The binder covers a surface of helices, strands and loops on an HTH hxlR-type domain-containing protein from Actinomycetes. Every structure and outcome here is a computed prediction, not a measurement.

The target sequence, possibly one domain of the protein: MTRSTAANAQVIDSSGCEAAGGIMSFVSQRWTSAIMLAGARGARHFSEYRRMVGGISPRMLSVRLTELEQHGLVHREVVPSMPVQVRYQLTERGLSLLSAVDAITRWTHEPS

The starting binder, a nanobody: QVQLQESGGGLVQPGGSLRLSCAASGDGFSIYRMGWYRQAPGHQRELVAVKYGDYYTYYTESVKGRFTISRDNARKMVYLQMNSLKPEDTAVYYCNADVRLSSDERDRFEDYWGQGTQVTVSS

Numbering runs sequentially along each chain, not by an antibody scheme. Mutations are always in the binder, and each round is built on and compared with the best design so far, the reference.

## Round 1

What happens if we change tyrosine 32 to arginine, tyrosine 56 to phenylalanine and aspartate 98 to lysine? The variant underperforms badly in silico, with no reliable binding pose. In the reference, binder Asp98 in CDR3 forms salt bridges with the target's Arg44 and Arg87. Lysine would plausibly repel both, although the three mutations cannot be judged separately.

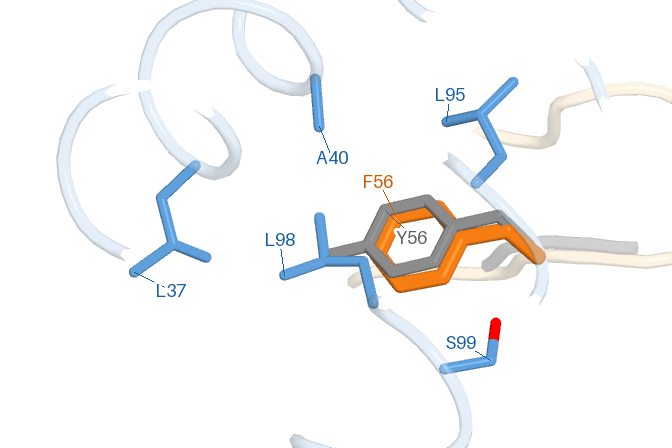
Tyrosine 56 to phenylalanine, overlaid on the reference pose, with the old side chain gray, the new one orange, and target residues including Ala40, Leu95 and Leu98 blue. Dashes in these pictures mark polar contacts in a single prediction; some don't hold up in repeat predictions, and the text doesn't count them.

## Round 2

And tyrosine 32 to glutamine with tyrosine 56 to tryptophan? This pair also underperforms heavily in silico, and its placement is uncertain. Binder Tyr32 in CDR1 hydrogen-bonds to the backbone of target Leu90, while Tyr56 in CDR2 nestles among the target's Ala40, Leu95, Leu98 and Ser99. Either fit may be hard to reproduce with another shape.

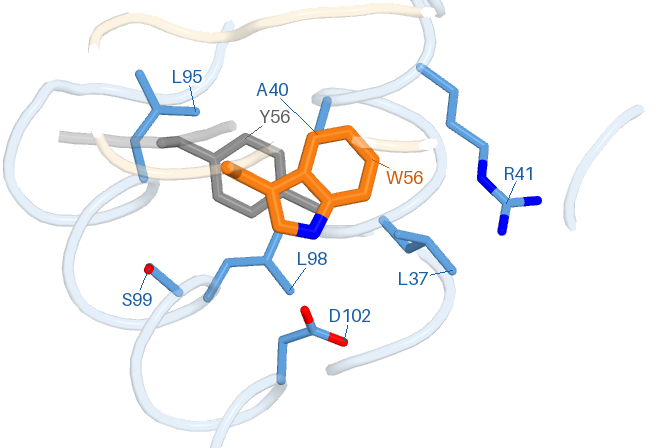
Tyrosine 56 to tryptophan, near target Ala40, Leu95, Leu98 and Ser99.

## Round 3

How does tyrosine 55 to isoleucine fare? It outperforms the reference in silico and is kept. The CDR2 tyrosine leans on target Glu92. Isoleucine adds Leu95 and Ser96 on that helix and retains the backbone hydrogen bond to Ser99, while binder Tyr32 gains one to the Glu92 backbone. A compact, branched hydrophobe seems to fit the helix more closely.

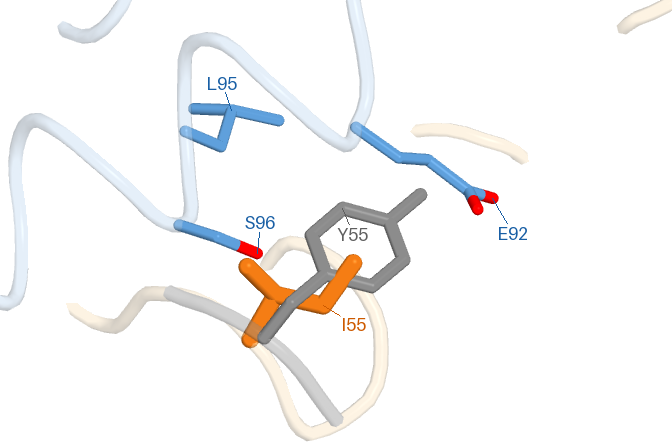
Tyrosine 55 to isoleucine, with target Glu92, Leu95 and Ser96.

## Round 4

What about tyrosine 58 to tryptophan with aspartate 107 to proline? Together they outperform in silico, and both carry forward. Either ring at CDR2 position 58 lies against target Arg41. In CDR3, where aspartate has no lasting contact, proline meets target His75 and makes a backbone hydrogen bond to it, perhaps helped by a stiffer loop.

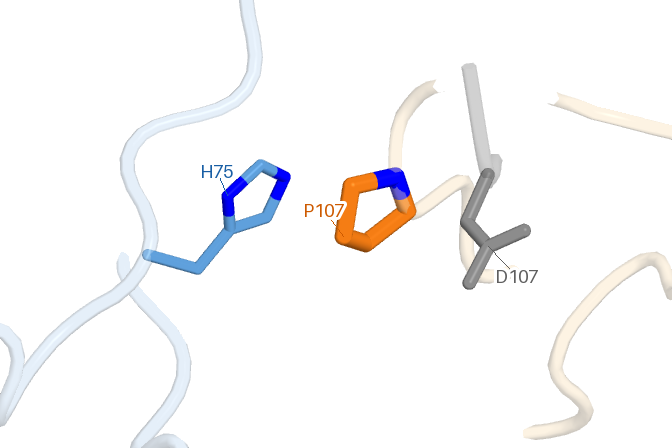
Aspartate 107 to proline, beside target His75.

## Round 5

Suppose we take arginine 33 to asparagine and phenylalanine 109 to arginine? The result underperforms sharply in silico, yielding no trustworthy complex. Binder Arg33 sits close to the like-charged target Arg44, so removing it looks harmless. Phe109, however, rests on the target's His75 and Gln89 and bonds through its backbone to Arg87, where another positive charge may be unwelcome.

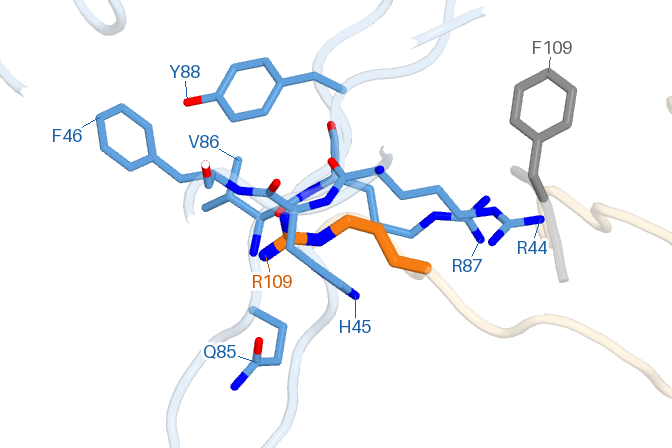
Phenylalanine 109 to arginine, overlaid on the reference pose near target Arg44, Phe46 and Arg87.

## Round 6

What comes of arginine 106 to glutamate and glutamate 110 to arginine? This CDR3 pair outperforms in silico and joins the reference. Position 106 goes from no stable contact to grazing target His75. Glu110 only brushes target Arg87, whereas Arg110 forms a salt bridge with Glu77 and lies along Val79. Binder Asn96 also gains a hydrogen bond to target Arg44, and Asp111 a salt bridge with Arg87. Better charge matching is a likely explanation.

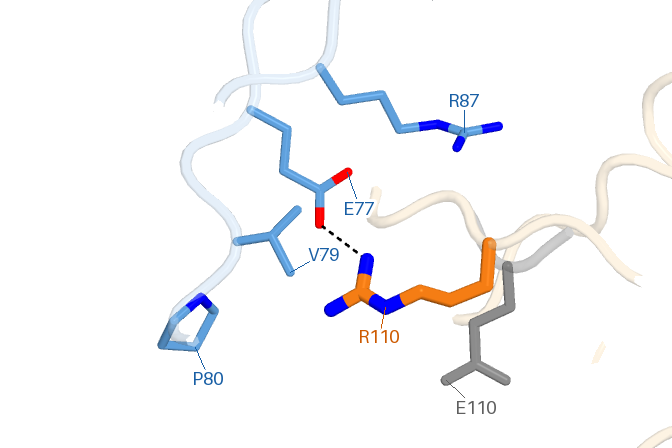
Glutamate 110 to arginine, with target Glu77, Val79 and Arg87.

## Round 7

Where do methionine 34 to valine and glutamate 105 to proline lead? The design underperforms by a wide margin in silico. Neither position holds the target before or after, yet binder Tyr32, Pro107 and Arg110 lose their contacts with target Leu95, His75 and Val79, respectively. The effect seems indirect, possibly through a change in loop shape.

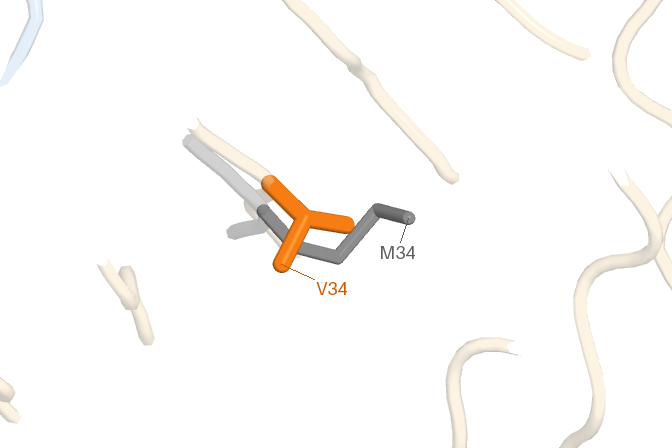
Methionine 34 to valine, with no target residue close enough to draw.

## Round 8

How about tyrosine 52 to glutamate, asparagine 96 to glycine and arginine 108 to threonine? The trio falls far short, underperforming in silico with no dependable pose. Binder Tyr52 hydrogen-bonds to the backbone of target Gly39 and Ala40 and touches Leu95, a largely nonpolar site that may reject a charge. The side chains that reach target Arg44 and Glu77, Asn96 and Arg108, go too, so the cause stays open.

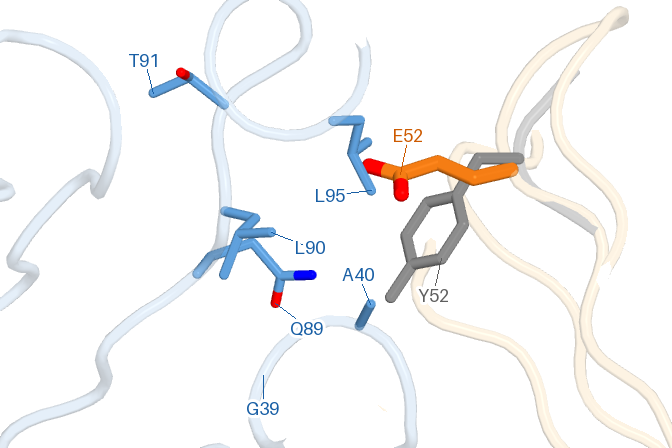
Tyrosine 52 to glutamate, overlaid on the reference pose near target Gly39, Ala40 and Leu95.

## Round 9

What of methionine 34 to valine, tyrosine 52 to alanine and aspartate 104 to tyrosine? The combination outperforms in silico, and all three are adopted. Positions 34 and 104 still make no steady contact. Ala52 keeps target Leu95 but gives up the tyrosine's hold on Gly39 and Ala40. Binder Arg33 now reaches target Gly42, and Tyr56 trades Leu95 for a hydrogen bond to Arg41, while Asp98 loses its bridge to Arg87. The smaller residue may let the loops resettle, though no mutation earns individual credit.

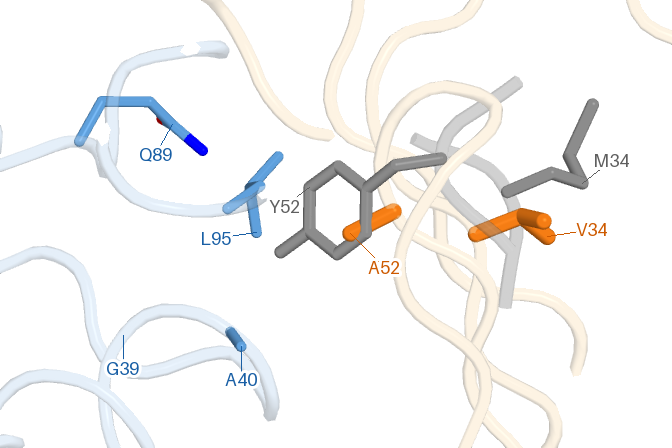
Tyrosine 52 to alanine and methionine 34 to valine, with target Gly39, Ala40 and Leu95.

## Round 10

What follows from proline 107 to leucine and phenylalanine 109 to valine? They underperform in silico. Both positions keep their partners, target His75 for the first and Glu77, Arg87 and Gln89 for the second. But binder Tyr32 slips off target Gln89 and Glu92, and Asp98 loses its hydrogen bond to Gln89. The original residues may help position their neighbors.

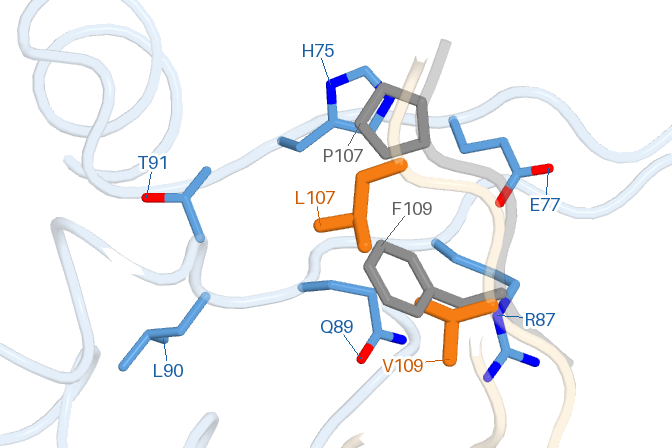
Proline 107 to leucine and phenylalanine 109 to valine, with target His75, Glu77, Arg87 and Gln89.

## Round 11

And if we turn tryptophan 58 to aspartate and arginine 110 to tyrosine? The variant underperforms severely in silico. Asp58 swaps ring contact with target Arg41 for a salt bridge, but Tyr110 only skims Glu77 and Gln89, forfeiting the Glu77 bridge and the Val79 contact. Binder Tyr56 also loses its bond to target Arg41. The new bridge and scattered gains elsewhere apparently cannot compensate.

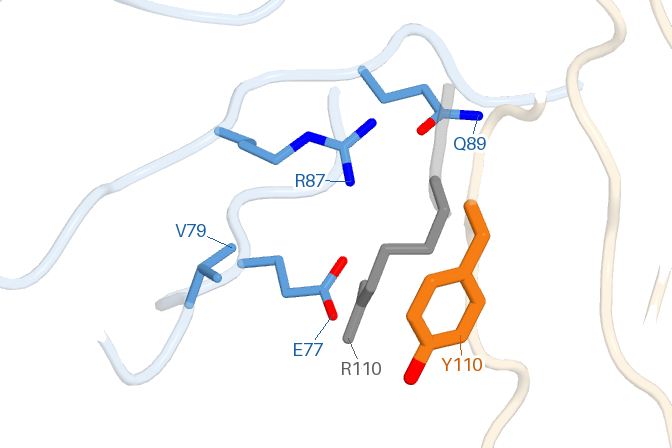
Arginine 110 to tyrosine, with target Glu77, Val79 and Gln89.

## Round 12

How do aspartate 98 to tyrosine and aspartate 111 to tryptophan do? They underperform drastically in silico, leaving the binding mode unresolved. Both binder aspartates pair with target Arg44, and Asp111 with Arg87 as well. Bulky neutral rings probably leave this positive patch without its countercharges.

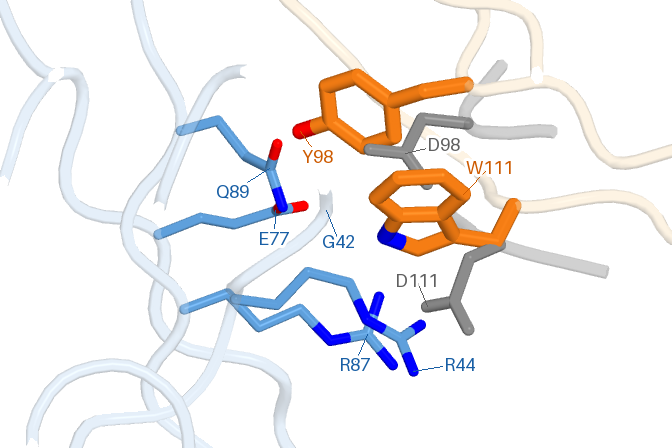
Aspartate 98 to tyrosine and aspartate 111 to tryptophan, near target Arg44, Arg87 and Gln89.

## Round 13

What do we get from alanine 52 to isoleucine and asparagine 96 to aspartate? This pair underperforms in silico. Ile52 adds target Ala40 to its Leu95 contact, and Asp96 turns a hydrogen bond with Arg44 into a salt bridge. Yet binder Tyr32 loses target Glu92, and Ile55 loses Ser96. Local gains may come at the price of a poorer seat on the helix.

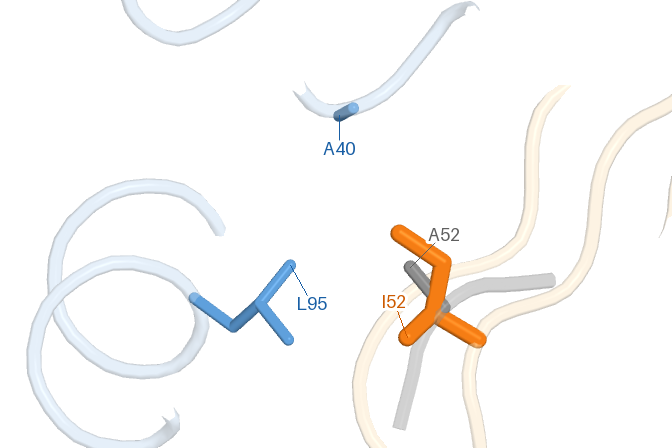
Alanine 52 to isoleucine, with target Ala40 and Leu95.

## Round 14

What does arginine 33 to tryptophan do alone? It comes out about level in silico, so arginine stays. Tryptophan removes the like charge near target Arg44, keeps Gly42, adds Arg41 and hydrogen-bonds to the Ala40 backbone. Binder Asp98 regains target Arg87 but loses Gln89, and Asn96 loses its bond to Arg44. Gains and losses appear to cancel.

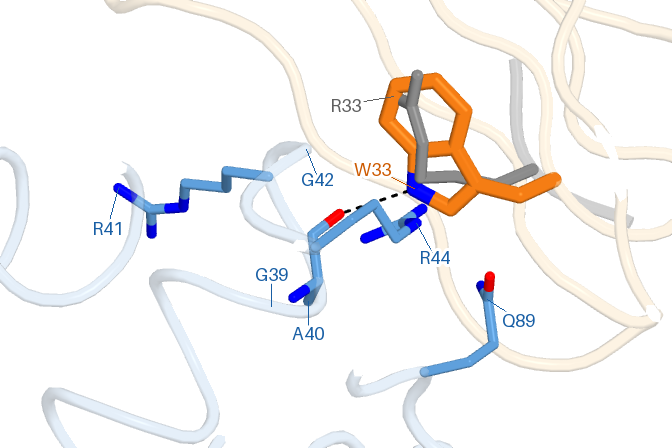
Arginine 33 to tryptophan, with target Ala40, Arg41, Gly42 and Arg44.

## Round 15

And arginine 33 to glycine with alanine 52 to serine? The design underperforms in silico. Ser52 keeps target Leu95 and adds a hydrogen bond to the Ala40 backbone, but Gly33 loses touch with the target. Binder Asn96 and Asp98 shift much as with tryptophan, perhaps now without enough new contact to offset the losses.

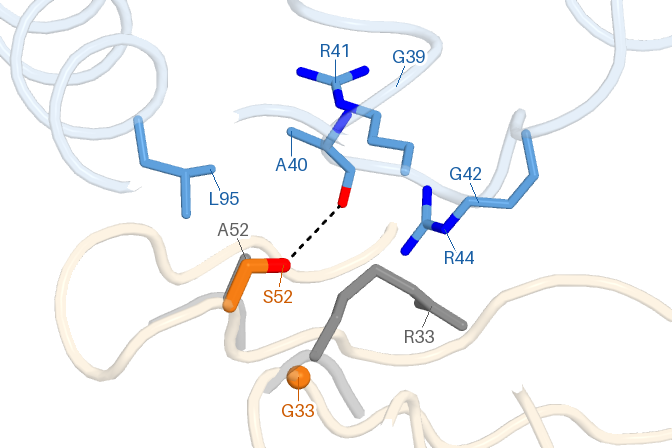
Arginine 33 to glycine and alanine 52 to serine, with target Ala40, Gly42, Arg44 and Leu95.

## Round 16

What happens on reverting tryptophan 58 to tyrosine? The variant roughly matches the reference in silico, and tryptophan remains. Both rings cover target Arg41, consistent with an aromatic face suiting arginine's flat, charged end. The tie hints that proline supplied the gain in round 4, although the background has since changed.

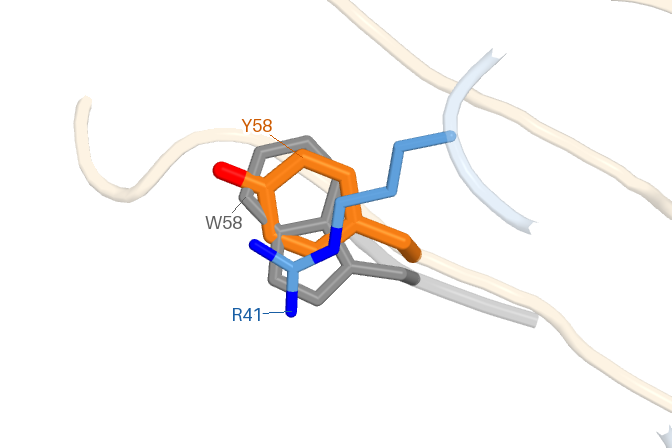
Tryptophan 58 to tyrosine, against target Arg41.

## Round 17

What about tyrosine 32 to phenylalanine, arginine 33 to threonine and aspartate 98 to arginine? These underperform greatly in silico, and no convincing pose emerges. Phenylalanine lacks the hydroxyl of binder Tyr32, a residue that hydrogen-bonds to the backbone of target Leu90 and Glu92. Threonine replaces the side chain touching target Gly42, and Arg98 would face the like-charged Arg44. Any of these could contribute.

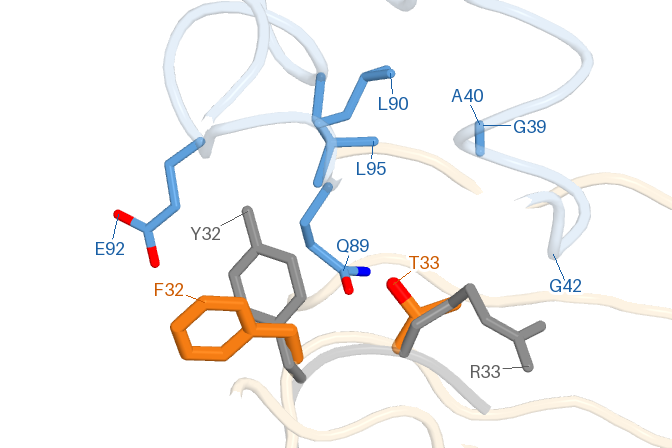
Tyrosine 32 to phenylalanine and arginine 33 to threonine, overlaid on the reference pose near target Gly42, Leu90 and Glu92.

## Round 18

How do phenylalanine 109 to valine and aspartate 111 to histidine compare? They underperform steeply in silico. Val109 still touches target Gln89 but loses the backbone bonds to Glu77 and Arg87. His111 offers Arg44 a hydrogen bond in place of salt bridges to Arg44 and Arg87. Valine kept those backbone bonds in round 10, so the missing charge is a likely contributor.

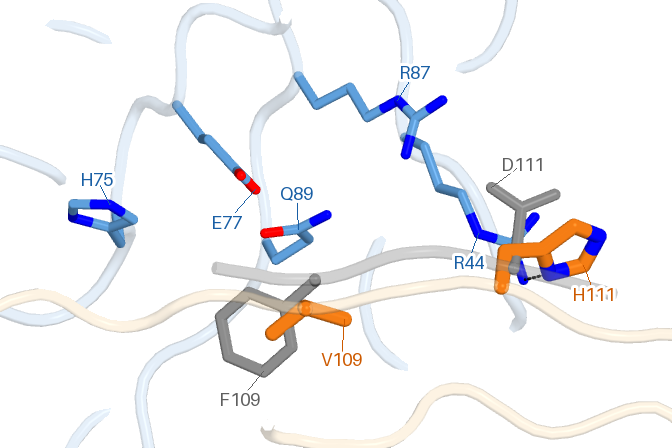
Phenylalanine 109 to valine and aspartate 111 to histidine, with target Arg44, Glu77, Arg87 and Gln89.

## What the target wants

The best design is the one from round 9, which far outperforms the start in silico and has a confidently predicted interface.

Its sequence: QVQLQESGGGLVQPGGSLRLSCAASGDGFSIYRVGWYRQAPGHQRELVAVKAGDIYTWYTESVKGRFTISRDNARKMVYLQMNSLKPEDTAVYYCNADVRLSSYEEPRFRDYWGQGTQVTVSS

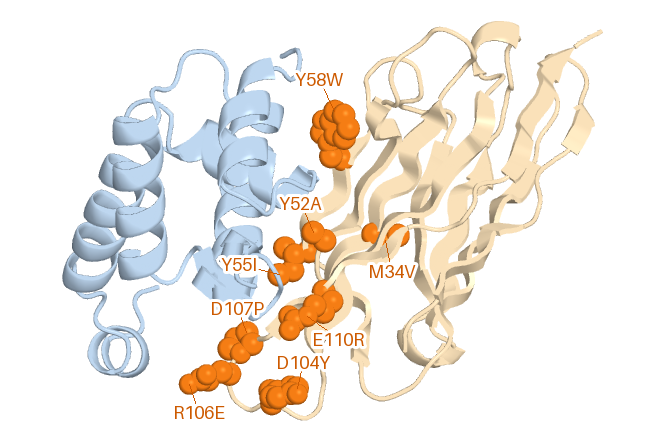
The final complex, with the target pale blue, the binder pale orange and side chains that differ from the start as orange spheres.

Along the target helix from Glu92 to Ser99, the predictions favor close, largely nonpolar contact from binder Ile55, Ala52 and the tyrosines at 32 and 56, which also supply hydrogen bonds. Target Arg41 accepts either tyrosine or tryptophan at binder position 58, and position 33 tolerates arginine or tryptophan.

Elsewhere, they favor matched charges: binder aspartates at 98 and 111 facing the target's Arg44 and Arg87, and arginine at 110 facing Glu77. Binder Pro107 and Phe109 accompany these, holding the target's strands through backbone hydrogen bonds and side-chain contact.

The predictions argue against removing those charges or replacing binder Tyr32, Tyr56 or Phe109, though that evidence comes from combined mutations. They also warn against chasing an extra salt bridge or hydrogen bond when it costs contacts across the rest of the interface.